The target is a VOC domain-containing protein.

Target sequence: MNTHEKLNYVEFGARDLAATKAFFSQAFGWTFIDYGPDYTAFDNEGLDGGIYRSELCSRSEQGSALLIFYSDNLLATQTKVEQAGGDLIRPIFDFPGGCRFHFTEPSGNEFAVWSEDRGAG

Starting nanobody (VHH), numbered sequentially along the chain: QVQLQESGGGLVQPGGSLRLSCAASGFTVGDYYMSWVRQAPGEGREWVSSITADDGETYYADSVKGRFTIARDNVKNTLYLLMDSLKSDDTAVYYCARLLYFLRGQPSWGQGTQVTVSS

The predicted pose of the binder on its target:
Amino acid sequence: MNTHEKLNYVEFGARDLAATKAFFSQAFGWTFIDYGPDYTAFDNEGLDGGIYRSELCSRSEQGSALLIFYSDNLLATQTKVEQAGGDLIRPIFDFPGGCRFHFTEPSGNEFAVWSEDRGAG
Amino acid sequence: QVQLQESGGGLVQPGGSLRLSCAASGFTVGDYYMSWVRQAPGEGREWVSSITADDGETYYADSVKGRFTIARDNVKNTLYLLMDSLKSDDTAVYYCARLLYFLRGQPSWGQGTQVTVSS
């Protein structure tokens, strides 16, 4: 649904589009619609978005926006990310209001996942 | 206002041919990266073919290469998919899509046209 003047769509680059697609499908269950060999789109993941072929990747230390998932079981999500081939660049750490970790996916793009607490467990 | 309207689907026997059309309004098809995507019953959406803005380079999924041809007519502002040697696996709803910029950007979709290949 498009809402006037709200953030609506996200795009990021991936040098290995197939590997990035496989990562998000395995870790988070994303599905994709390709538009040729160099672009793919996803929907129903909080925002709609697209991934384009690029040698550049997103890192927050280099000024890129950081995209952050929510999880209600942060430890379980961290395990899924690792099993899908993600690299944990900042393990779970605490802050006032919650906890989070940062990872990169196979093309080197940085993401984070946060929760109110580390897990129900 | 951007609109895409697909037509030309129908029932056809294996080995047959169809030409799908996508009439565009609100933009010029030659200025955008245009694609055909299809969705078979109970399946995810599958990319079929694309044509680039301006120079009109074409790309095809392996499953249709050599059988399907994407084309455009900038005077009629229409995208085409010429389908030959149709197989039962080609049965799907076919959609025409526009990317907002060159090889990237949020896609716009038509309503689709049904192609059924049945003996």

All structures here are computer models, and every effect on binding is predicted from them rather than measured.

The first variant carries R104W in the binder's CDR3 loop and is predicted to diminish binding. The original arginine lies against target Y39 and Y52 and forms a hydrogen bond to Y52. With tryptophan, the complex cannot be modelled reliably, so a poor fit of the rigid indole is only an inference. The starting design remains the current lead.

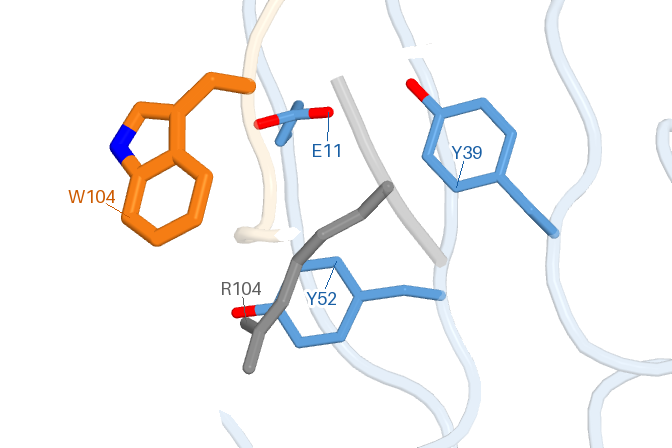
R104W laid onto the earlier design's pose near target E11, Y39 and Y52, with the old side chain gray, the new one orange and target residues blue. Throughout, dashed lines are the polar contacts of just the one model drawn; the text follows the consensus of the predictions, so the two can differ.

With S35R in CDR1, predicted affinity falls. The small serine only grazes target Y35, an aromatic residue already surrounded by binder side chains. The variant has no dependable bound arrangement, perhaps because a long, charged arginine finds too little room there.

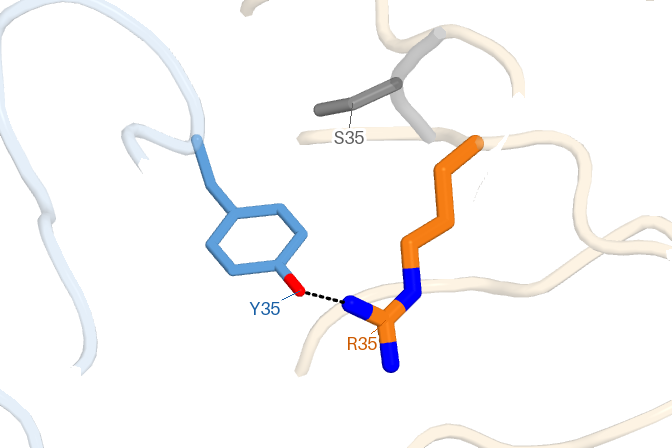
S35R beside target Y35.

The CDR3 swap L99F scores below the current lead. Leucine rests against both target Y35 and Y39, whereas the phenylalanine variant cannot be placed with confidence. An aromatic ring might seem a natural partner for tyrosines, but it is larger and flatter than leucine and may be the wrong shape for this space.

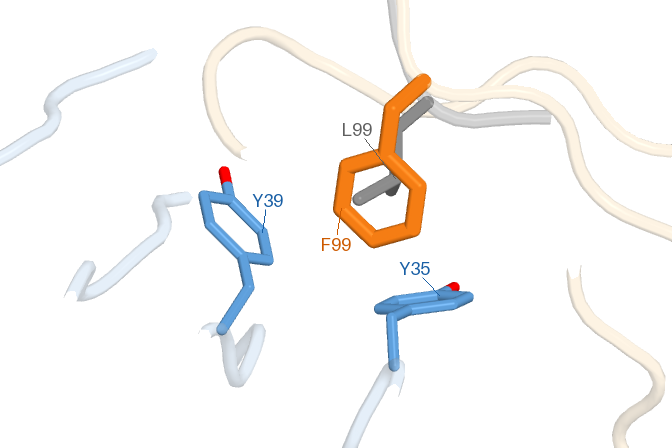
L99F with target Y35 and Y39.

Q106P, also in CDR3, is predicted to boost binding greatly. Proline sits against target Y9 just as glutamine does, and the contact changes appear earlier in the loop. Binder L103 now meets target D38 and Y39, while binder R104 moves against target E11, giving up its contact with Y39 and its hydrogen bond to Y52. Proline restricts backbone rotation and plausibly holds the loop in a shape that suits this surface. This variant becomes the current lead.

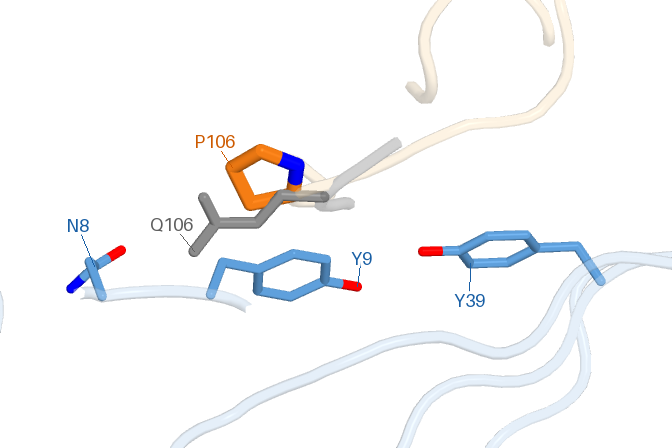
Q106P among target N8, Y9 and Y39.

When G105Y is added, the modelled interaction gets much weaker. The glycine backbone forms hydrogen bonds to target E11 and Y39, and no convincing complex emerges with tyrosine. Having no side chain, glycine can approach closely and adopt turns that other residues resist, and either property could matter here.

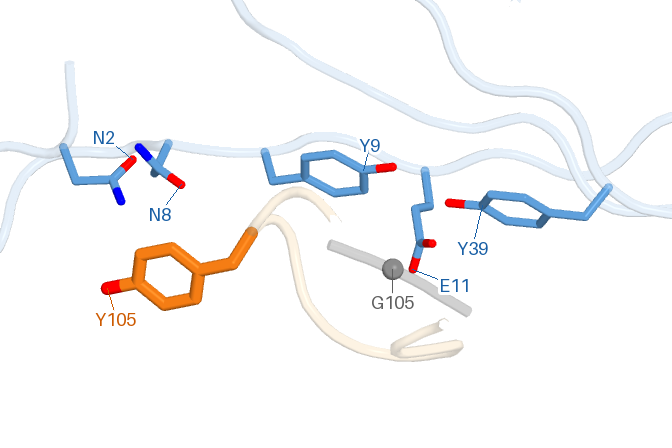
G105Y laid onto the earlier design's pose, with target N2, N8, Y9, E11 and Y39.

In CDR2, Y59V is expected to enhance affinity. Both tyrosine and valine touch target P37, so the contacts do not explain the gain. A compact nonpolar group may simply be enough for the proline ring. The swap is kept, and the current lead now carries Q106P and Y59V.

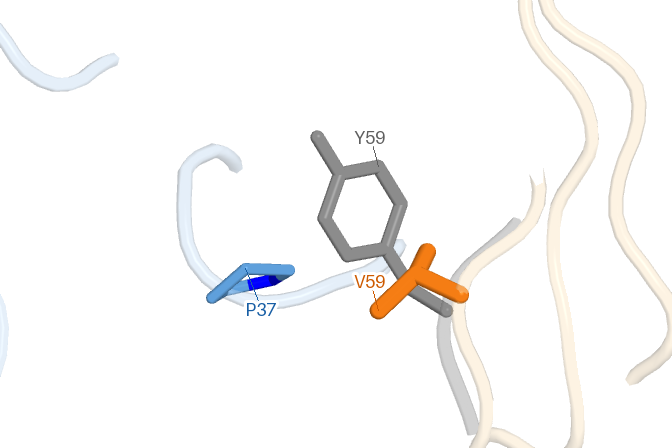
Y59V next to target P37.

The CDR3 swap L103G leaves predicted affinity about the same. Leucine contacts target D38 and Y39, while glycine only brushes Y39. Elsewhere, binder R104 trades target E11 for Y39, and binder V37 picks up target I33. Either the leucine contributes little or these adjustments offset its removal. The current lead retains L103.

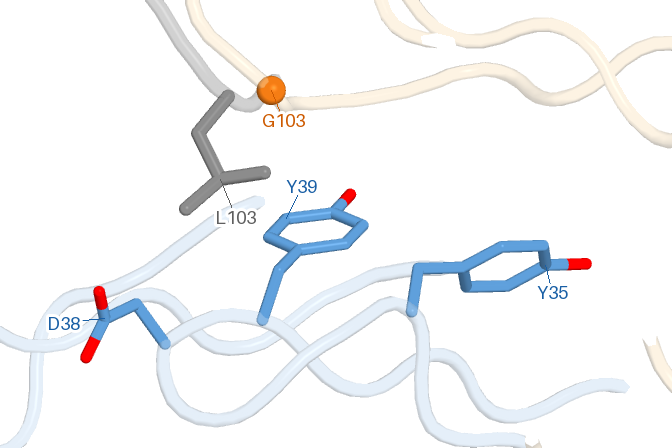
L103G near target Y35, D38 and Y39.

The P106R variant scores below the current lead. Arginine keeps the contact with target Y9, adds hydrogen bonds to target N8, including its backbone, and forms a salt bridge with target D48. However, binder R45 loses its salt bridge to target D43, and binder L103 leaves target D38 and Y39. The new polar contacts apparently do not repay these losses and the release of proline's restraint on the loop.

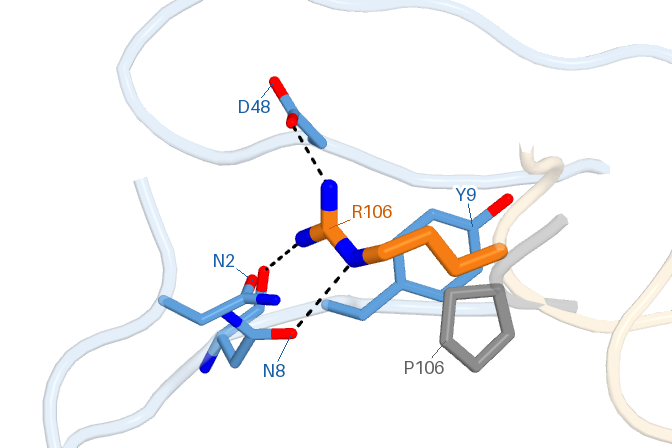
P106R with target N2, N8, Y9 and D48.

With R104Y, predicted affinity falls sharply. In the current lead, arginine lies against target E11 and Y52. Tyrosine keeps Y52 but exchanges E11 for Y39, and binder L103 loses target D38. Together with the tryptophan result, this suggests that an aromatic ring is a poor substitute for a flexible, positive side chain near the acidic E11.

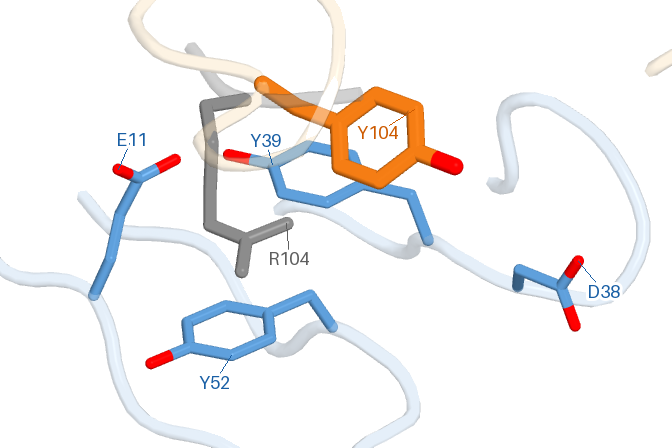
R104Y among target E11, D38, Y39 and Y52.

L99I is expected to reduce affinity severely. Leucine's packing against target Y35 and Y39 gives way to a complex too uncertain to interpret. The two side chains are isomers, so the likely cause is shape: isoleucine branches next to the backbone, and leucine one carbon farther out.

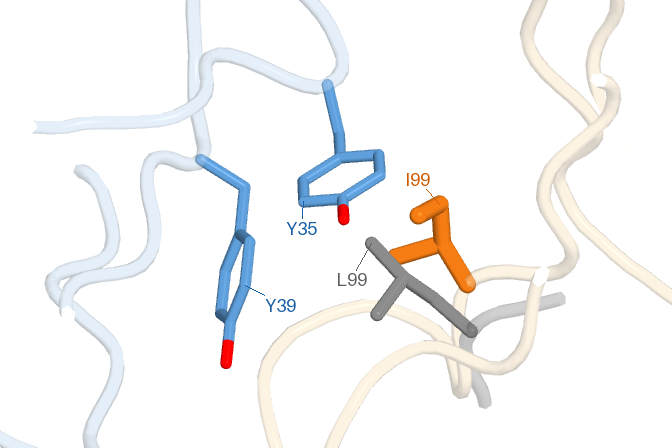
L99I beside target Y35 and Y39.

G105Y, now tried in the lead that includes V59, is predicted to diminish binding greatly. As before, no trustworthy arrangement replaces the one in which the glycine backbone bonds to target E11 and Y39. The CDR2 swap evidently does not make this part of CDR3 more tolerant.

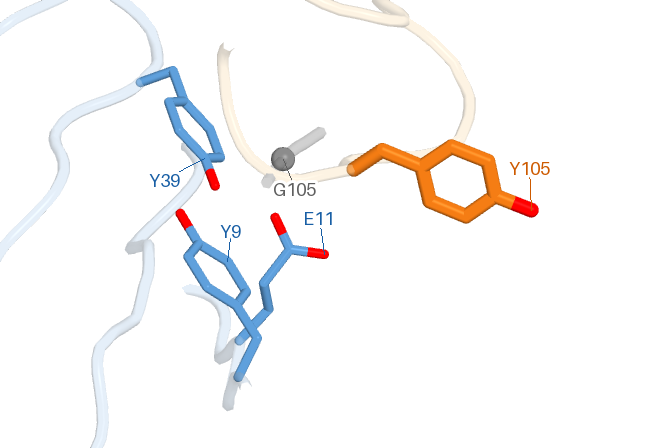
G105Y near target Y9, E11 and Y39.

The R104P swap makes the modelled interaction far weaker. Arginine reaches target E11 and Y52, but the proline variant has no well-defined placement. Proline removes both reach and charge and may also distort the backbone beside binder G105. A restraint that is favored at position 106 need not suit a position nearby.

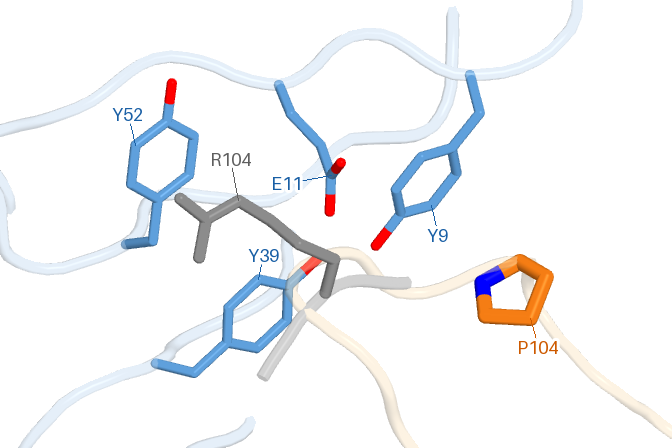
R104P laid onto the earlier design's pose, with target Y9, E11, Y39 and Y52.

L99V scores far below the current lead. Valine still touches target Y35 and Y39, and binder S35 and S50 gain hydrogen bonds to the backbone of target Y35. Yet binder Y33 stops packing against that tyrosine, binder R45 loses its salt bridge to target D43, and binder L103 parts from target D38. The shorter side chain may make the binder settle differently. Taken with phenylalanine and isoleucine, it points to a need for leucine's particular shape.

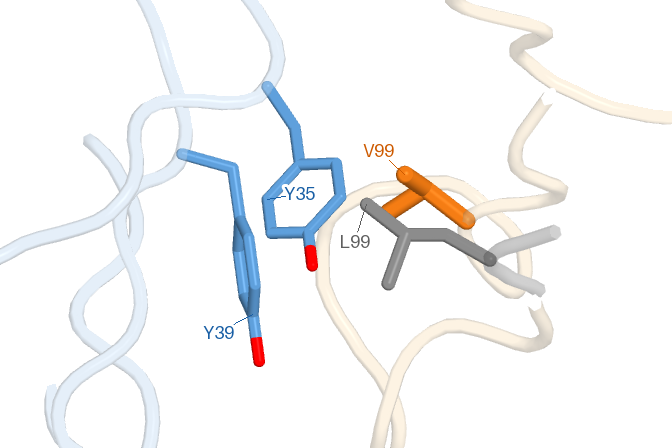
L99V with target Y35 and Y39.

After S35W in CDR1, predicted affinity falls steeply. Serine makes only glancing contact with target Y35, and the tryptophan variant yields no credible complex. Since charged arginine and aromatic tryptophan both fare poorly, bulk is the likely shared problem.

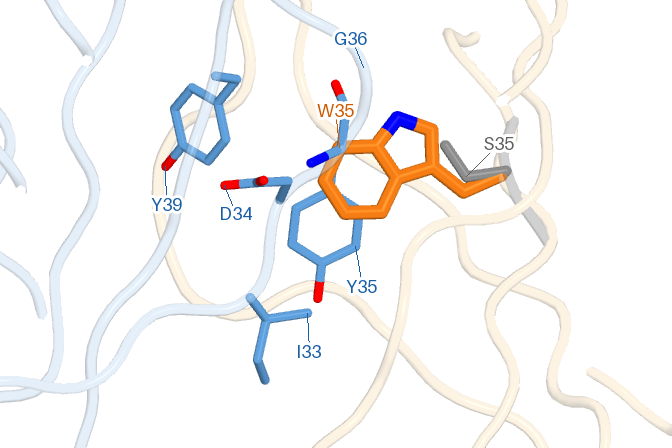
S35W laid onto the earlier design's pose, with target I33, D34, Y35, G36 and Y39.

L103F is expected to reduce affinity greatly. Unlike leucine, which meets target D38 and Y39, phenylalanine finds no consistent contact. Binder R104 shifts from target E11 to Y39, and the salt bridge between binder R45 and target D43 disappears. Because glycine is tolerated here, accommodating the ring probably costs more than losing the leucine.

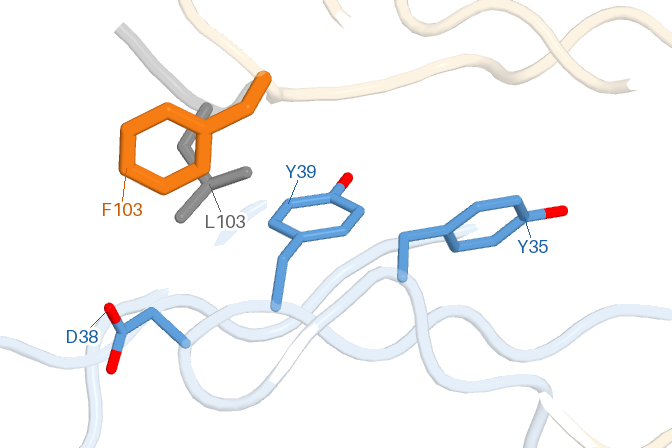
L103F near target Y35, D38 and Y39.

With P106V, the modelled interaction gets much weaker. Valine preserves the contact with target Y9, but binder L103 loses target Y39, binder R104 loses target E11, and binder R45 no longer pairs with target D43. Glutamine, arginine, valine and proline all touch Y9, so proline's advantage more likely comes from shaping the loop than from that contact alone.

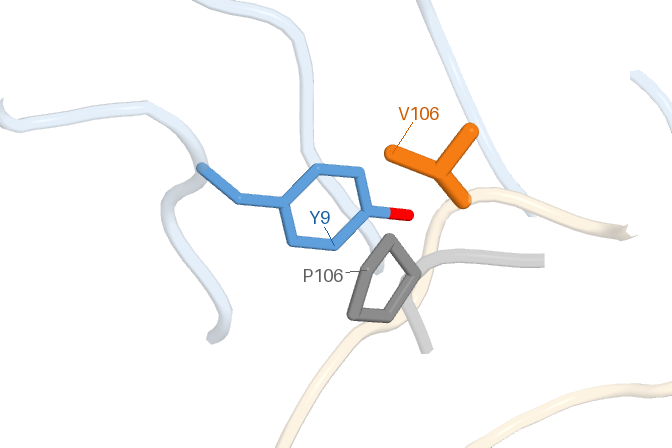
P106V beside target Y9.

The best design overall combines Q106P and Y59V. It scores far above the start, and its interface is modelled with confidence.

Final sequence: QVQLQESGGGLVQPGGSLRLSCAASGFTVGDYYMSWVRQAPGEGREWVSSITADDGETVYADSVKGRFTIARDNVKNTLYLLMDSLKSDDTAVYYCARLLYFLRGPPSWGQGTQVTVSS

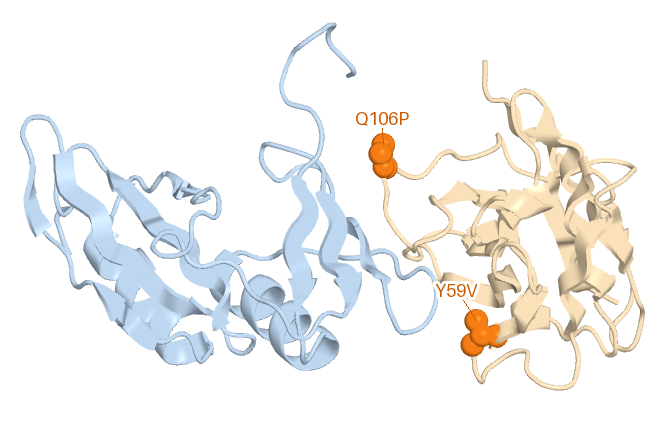
The whole final complex, with the target pale blue, the binder pale orange and the side chains changed by Y59V and Q106P as orange spheres.

The predictions favor a binder that surrounds target Y35 with aromatic and nonpolar side chains. Binder Y33, V37, W47, A97, L99, P107 and W109 do this, with Y33 and W109 also supplying hydrogen bonds. The framework takes a substantial share: binder W47 lies along target D34 to P37, and binder R45 contacts target I33 while pairing with D43. Of these binder positions only 99 is varied, so the roles of the others rest on modelled contacts alone.

In CDR3, the preferred residues are leucine at 99 against target Y35 and Y39, arginine at 104 beside target E11 and Y52, glycine at 105 for backbone hydrogen bonds, and proline at 106 against target Y9. Binder position 103 accepts leucine or glycine, position 35 does best with its small serine, and position 59 favors valine over tyrosine against target P37.

The predictions argue against bulky residues at binder positions 35 and 105, phenylalanine at 103, aromatic residues or proline at 104, and even close relatives of leucine at 99. They also disfavor replacing P106, even when the replacement makes new polar contacts of its own.